Mutating a minibinder against a 2'-5' RNA ligase family protein

The target is a 2'-5' RNA ligase family protein from Mycobacteriales, possibly a single domain of it.

Target sequence: MVQSVELLLDEHAEAEVRRQWAVLAAAGIASPRGPGHRPHVTVAVAREIWPRIDRALTGLDFRPLPIRLGGLLVFGARRPILVRSVVVTADLLDLQRRVHAMVEPCPGVPATMRPGAWTPHVTLARRVPPERLGPAITAVAADHDFPAVVVGIRRWDGEARQERVVVGGR

Starting binder sequence: GLSLFDELSQMEDDAYDWYDKNFASAEDAKDAIADLVKEESGLSVDDLTDDEVEDWAVFYWLKNNGMDPAEIHYRLFMA

Structure prediction before any mutation:
């Protein structure tokens, strides 16, 4: 199991992502779900993120960060993951780079979380059957390019299924 | 040569091919993954859906073929 550092969105953007989750669910396409499941942008992952990293995160000069959620991306081929891209800006890349630098010494950092390899996104659906990918894309493709604000940073423990907001709100 | 990302994606495809070739059903895969599922999640294989059994069987193959468990977990469960 792994632990992560994740960006949290303002209430309006979170509601819009949840609406897109509901549209996909109504079309029979499973979306992220379960108690405490929230729209988020993952910026760092490790097998174990040491508690001192939480203290380092509180030392960030964090300010709410305007972002945009853009076009759809598909990860994988055999068990596709449908995601909403986050428009790549210098400020977003800088935030991810700074958080990654704190987490980098921790054990088990995936290669795709490294600066230069990281694709910013919000997950819409996992394990989309390949024959359902076209309908899934069509169901939410027009809902792109909307503003959001990163309002906080949370720790997520995948084994404990527990969150802790460490910087900012929500 | 292939980049690290291309190698990881190819291994993932190979794992799904292995699963399709080696098990007639999710039920047939449960014995092979039971120890891994308990070790990595604390769950019993009897509580898994067919999709979850497939994911854990793919995890099993990827781990045995040299992929870091944290990379596997991220790719299968968190991306």
């Amino acid at each position: 199991m792994v632990q992560s550092v994740e960006l949290l969105l303002d209430e309006h953007a979170e509601a819009e992502v949840r609406r897109q989750w509901a549209v996909l669910a109504a079309a029979g396409i499973a979306s992220p779900r379960g108690p405490g499941h929230r729209p988020h942008v993952t910026v760092a992952v490790a097998r174990e993120i040491w508690p001192r990293i939480d203290r380092a995160l509180t030392g960030l000069d964090f300010r709410p960060l305007p972002i945009r959620l853009g076009g759809l991306l598909v990860f994988g081929a055999r068990r596709p993951i449908l995601v909403r891209s986050v428009v790549v800006t210098a400020d977003l890349l800088d935030l991810q780079r700074r958080v990654h630098a704190m987490v980098e010494p921790c054990p088990g950092v995936p290669a795709t979380m490294r600066p230069g390899a990281w694709t910013p996104h919000v997950t819409l659906a996992r394990r989309v059957p390949p024959e359902r990918l076209g309908p899934a894309i069509t169901a939410v493709a027009a809902d792109h390019d909307f503003p959001a604000v990163v309002v906080g940073i949370r720790r997520w423990d995948g084994e404990a299924r527990q969150e802790r907001v460490v910087v900012g709100g929500r | 040569g292939l980049s690290l990302f291309d190698e990881l994606s190819q291994m993932e495809d190979d794992a799904y091919d292995w699963y399709d070739k080696n098990f007639a059903s999710a039920e047939d895969a449960k014995d092979a993954i039971a120890d891994l599922v308990k070790e990595e999640s604390g769950l019993s294989v009897d509580d898994l859906t067919d999709d979850e059994v497939e994911d854990w069987a793919v995890f099993y193959w990827l781990k045995n073929n040299g992929m870091d468990p944290a990379e596997i977990h991220y790719r299968l469960f968190m991306a």

All structures and outcomes here are computed rather than measured, with each effect judged from the predicted interface.

The first trial is P69->L. Once it is made, the binder is predicted to grip the target about as tightly as the reference, the best design so far and at this point the starting one. P69, in the binder's fourth helix, has no consistent contact with the target. Leucine just grazes the target's R47, and the binder's neighbouring A70 comes to rest against the target's P110. These small additions seem to buy nothing, and the proline stays.

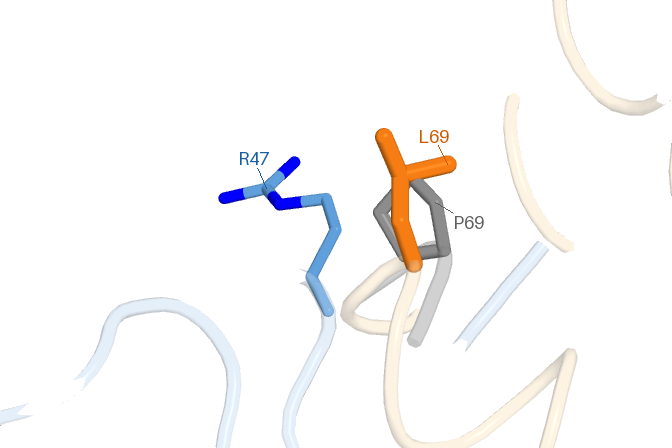
P69->L near the target's R47, with the old side chain in gray, the new one in orange and target residues in blue. The close-ups each come from a single predicted structure, whose polar contacts are dashed; the discussion ignores those that don't recur across predictions.

Next is E54->D, and the binder bearing it underperforms the reference in the prediction. E54, in the binder's third helix, forms salt bridges with the target's loop arginines R79 and R127. With aspartate the complex cannot be modelled reliably, so there are no new contacts to inspect. The charge is the same but the side chain is a methylene shorter, which suggests that reach matters in spanning these arginines. We keep the glutamate.

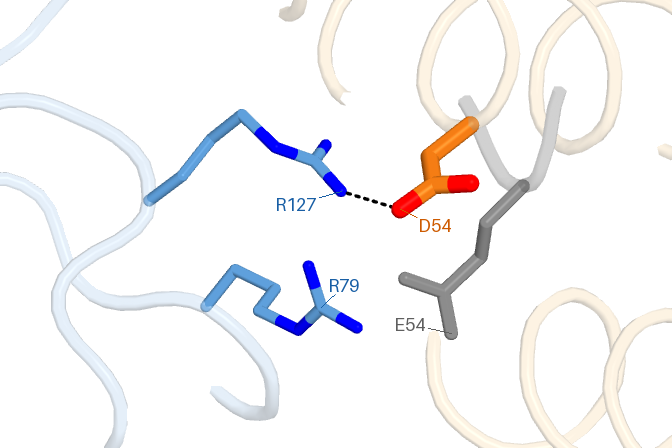
E54->D with the target's R79 and R127.

The third trial is E71->K, and honestly, the modelled mutant looks like a large step backward. E71, in the binder's fourth helix, lies against the target's P110 and hydrogen bonds to the backbone of the target's A111. The lysine version settles into no trustworthy arrangement. A carboxylate can accept a hydrogen bond from a backbone NH and lysine's ammonium group cannot, so losing the acceptor is a plausible cause. The mutation is dropped.

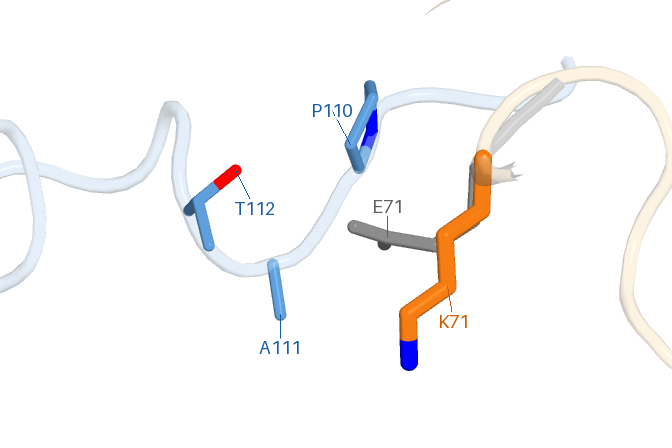
E71->K with the target's P110, A111 and T112.

Here is the call for E54->L/F77->Y: predicted binding is down. Leucine cannot make the salt bridges that E54 has with the target's R79 and R127, while tyrosine adds a hydroxyl to a fourth-helix ring that only brushes the target's R126. The mutant's placement is too uncertain to read. Given the aspartate result I suspect position 54, but the mutations come together and their effects cannot be separated. Neither is kept.

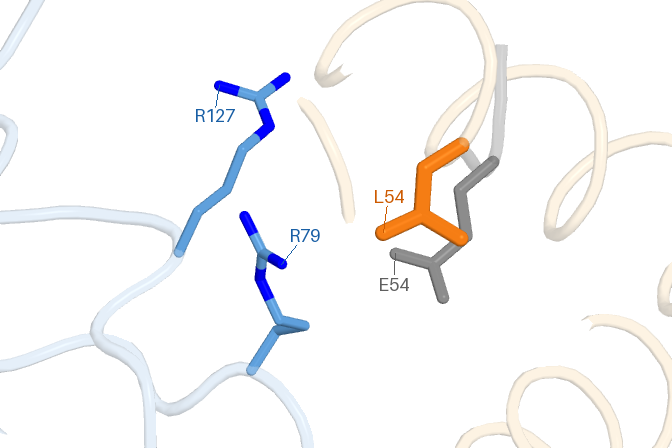
E54->L with the target's R79 and R127.

Versus the reference, the D17->P variant is predicted to be the weaker binder. D17, in the binder's first helix, forms a salt bridge with the target's R78, and without it the model finds no convincing way to dock. Proline removes the charge and also lacks the backbone NH that a helix needs, so the cost could come from the lost bridge, a distorted helix or both. D17 remains.

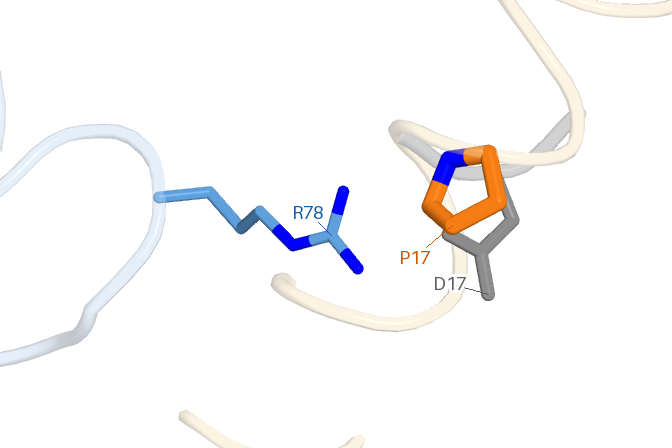
D17->P with the target's R78.

Under A79->L, the computed affinity moves upward. This is the binder's C-terminal residue, just past the fourth helix, and as alanine it uses its backbone to hydrogen bond to the target's T123 and R126. Leucine preserves those bonds and also nestles against F75 and I81 on the target's strands. Nearby, a backbone hydrogen bond to the target's R126 passes from the binder's L76 to its M78. The likely gain is that a larger nonpolar side chain covers a hydrophobic patch that alanine cannot reach. This design becomes the reference.

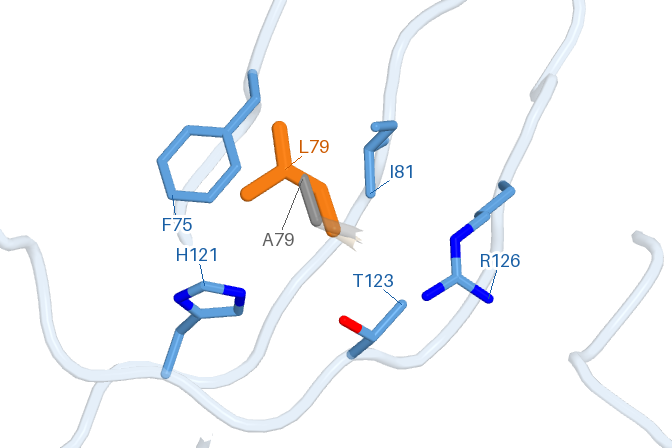
A79->L with the target's F75, I81, H121, T123 and R126.

Once R75->N is made, the binder is expected to hold the target about as firmly as the reference does. Both side chains at this fourth-helix position only skim the target's I81 and T112. Elsewhere the binder's D13 gains a salt bridge with the target's R78, while E71 loses a hydrogen bond that it makes to the target's T112 in the reference. Those shifts may offset each other, and the arginine itself seems to contribute little. The reference is unchanged.

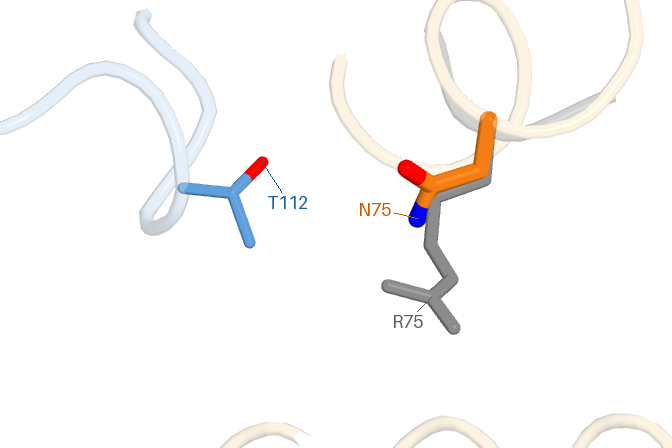
R75->N with the target's T112.

The binder bearing L4->W performs like the reference in the model. L4, near the start of the binder's first helix, makes glancing contact with the target's A111, whereas tryptophan leans on the target's T112. There is apparently room for a big ring, but lying against a small, partly polar residue may bury too little nonpolar surface to help. Leucine stays.

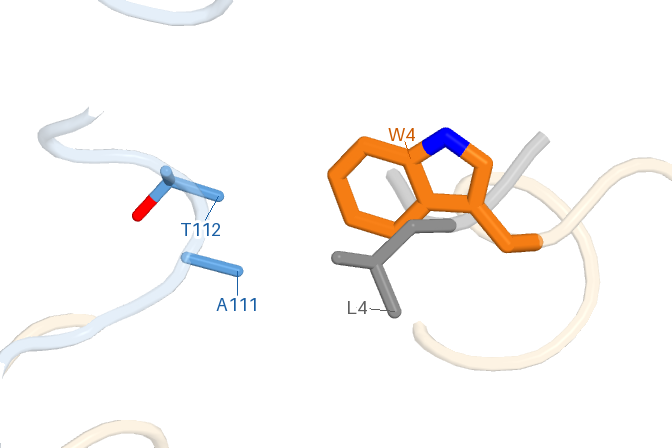
L4->W with the target's A111 and T112.

Then comes Y74->I, and this mutant honestly looks like a major setback for predicted binding. Y74 extends from the binder's fourth helix to sit against the target's V45, P110 and M113. With isoleucine there is no dependable model of the complex. Isoleucine is hydrophobic too, but it is shorter and branches close to the backbone, so it probably cannot fill the space between those residues as a broad, flat ring does. We keep the tyrosine.

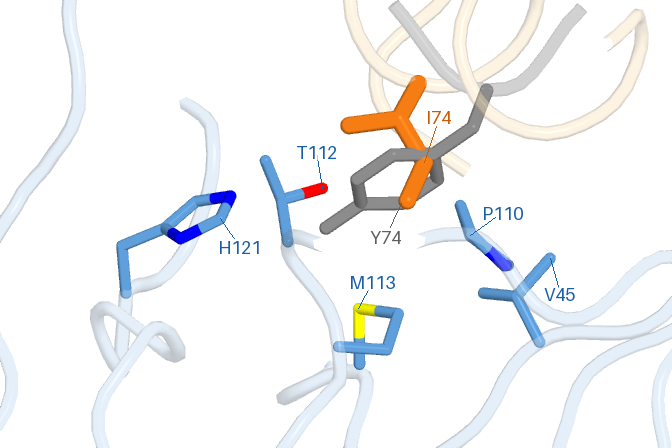
Y74->I with the target's V45, P110, T112, M113 and H121.

For D14->K/D20->E, the call is that computed binding is up. Both sites are in the binder's first helix, and position 14 has no regular contact with the target before or after. D20 forms a salt bridge with the target's R78, and the longer E20 reaches both R78 and R79. That extra reach is an attractive explanation, but lysine might also help by easing repulsion along a very acidic helix, and neither mutation is tested alone. Both enter the reference.

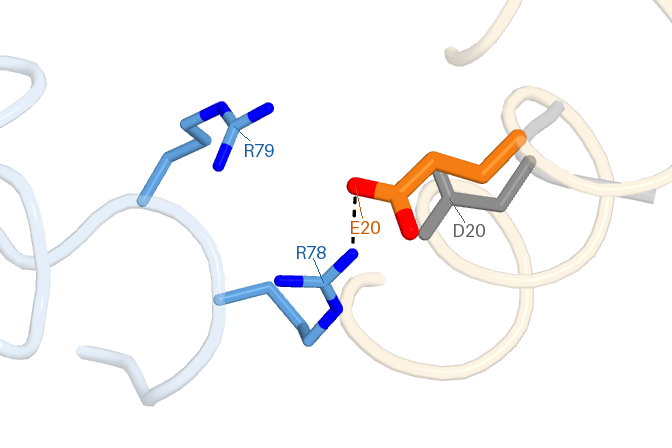
D20->E with the target's R78 and R79.

Against this reference, the E71->F variant is predicted to be by far the weaker binder. Phenylalanine still rests on the target's P110, but the hydrogen bonds to the target's A111 backbone and T112 are gone. The binder's D13 trades its packing against the target's R78 for a backbone hydrogen bond and a salt bridge, which does not make up the loss. Taken with the lysine result, this suggests that position 71 needs a hydrogen bond acceptor and that packing alone will not do. E71 stays.

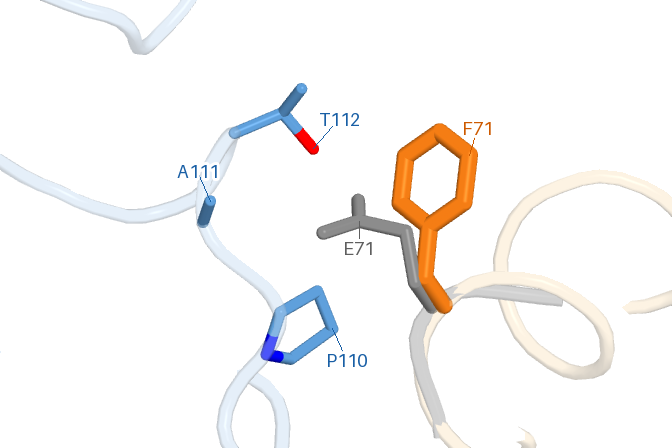
E71->F with the target's P110, A111 and T112.

Under P69->L, now tried on the updated reference, the modelled affinity moves downward. As before, proline has no lasting contact and leucine only grazes the target's R47. The contacts do not explain why a mutation that was neutral in the starting design costs something here. It is not carried forward.

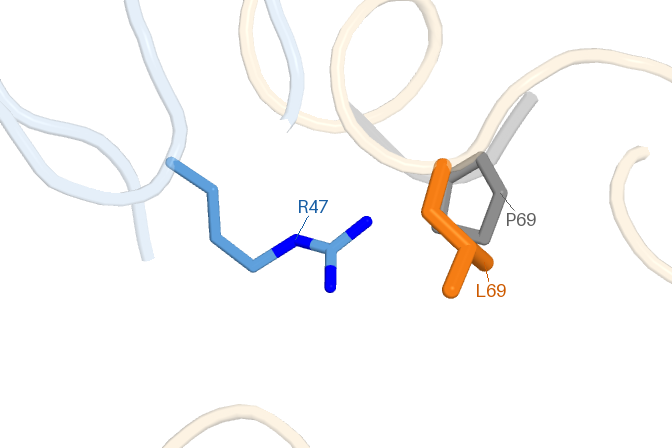
P69->L with the target's R47.

Once F5->M is made, the predicted grip on the target is about the same as the reference's. In the reference, this first-helix phenylalanine lies against the target's F75. Methionine lies against the target's T112 instead, and the binder's D13 picks up a backbone hydrogen bond with the target's R78. One packing contact seems to stand in for another, so the site looks tolerant of either hydrophobic side chain. Phenylalanine is retained.

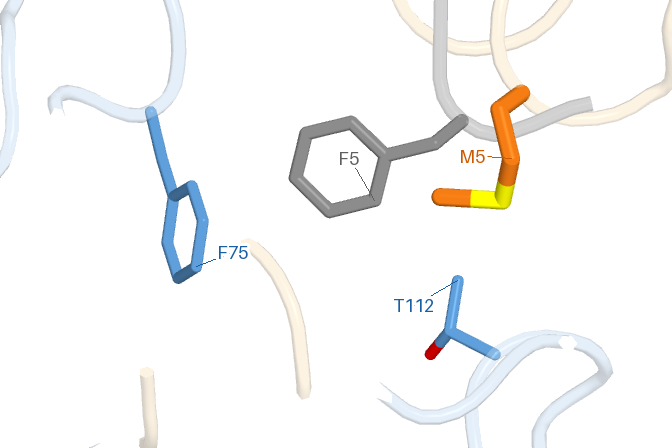
F5->M with the target's F75 and T112.

The binder bearing D6->E outperforms the reference, according to the prediction. Neither residue at this position in the binder's first helix makes persistent contact with the target, so the contacts offer no explanation. Glutamate generally favors a helix more than aspartate does and might steady this one, but that is conjecture. The mutation joins the reference.

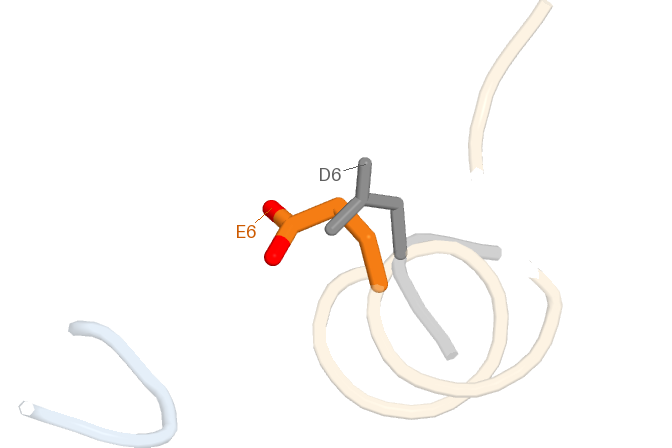
D6->E, with no target residue close enough to be drawn.

P69->L is tried on this new background, and honestly, the computed mutant looks like a step backward. Here proline and leucine both make only faint contact with the target's R47, and the mutant again brings the binder's A70 against the target's P110. Nothing in those contacts accounts for the drop. Proline may help shape the start of the fourth helix, though any such benefit must depend on the background, since the first trial was neutral. P69 stays.

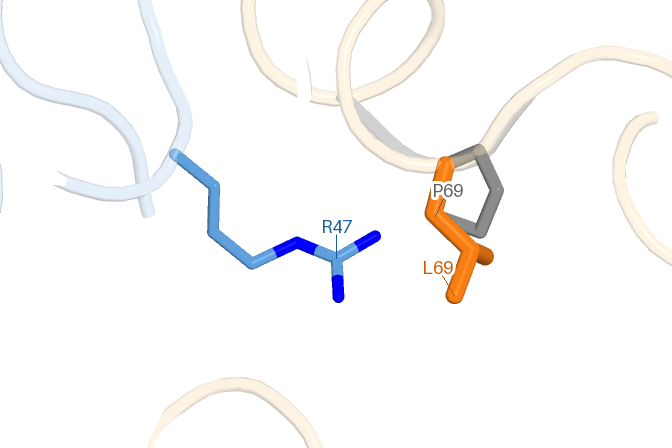
P69->L beside the target's R47.

Here is the call for E12->Q: predicted binding is up. Position 12 is in the binder's first helix, and neither glutamate nor glutamine engages the target consistently. The mutation removes a negative charge while keeping the side chain's size, which could relieve repulsion within the acidic binder, although the contacts themselves give no reason. It is carried forward.

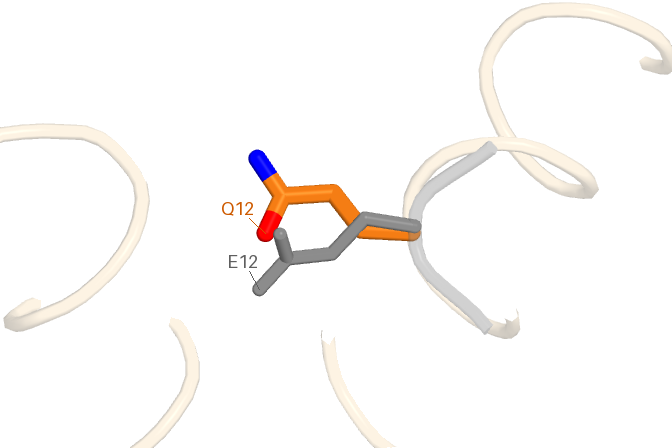
E12->Q, with no target residue near enough to be drawn.

That last design is the overall best. It carries D6->E/E12->Q/D14->K/D20->E/A79->L, is predicted to bind far better than the starting design, and has a confidently modelled interface.

Final binder sequence: GLSLFEELSQMQDKAYDWYEKNFASAEDAKDAIADLVKEESGLSVDDLTDDEVEDWAVFYWLKNNGMDPAEIHYRLFML

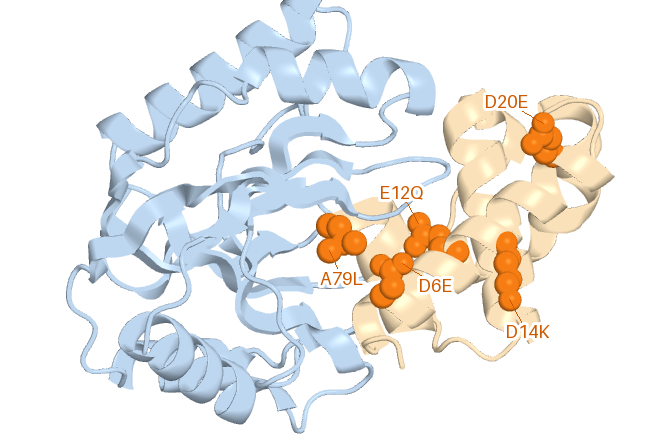
The whole final complex, with the target in pale blue, the binder in pale orange and the side chains that differ from the start as orange spheres.

For this target, the predictions favor a binder that meets the loop arginines with acids and the nonpolar patches with well-fitted side chains. The binder's D17 and E20 pair with the target's R78, its E54 with R79 and R127, and its D51 and D55 with R127, though those last two are never varied. E20's bridge to the target's R79 is absent from the final model, so I would not rely on it. In the fourth helix, the predictions favor glutamate at 71, to hydrogen bond with the target's A111 and T112, and tyrosine at 74, to fit against the target's V45, P110 and M113. At the C terminus they favor leucine, with its side chain on the target's F75 and I81 and its backbone bonded to T123 and R126.

The predictions argue most strongly against a positive or purely nonpolar side chain at binder position 71 and a smaller aliphatic one at 74. They also disfavor shortening the acid at 54, putting proline at 17 and, in the later designs, leucine at 69. Binder positions 4, 5 and 75 tolerate the substitutions tried, while E6 and Q12 are favored for reasons the interface does not reveal.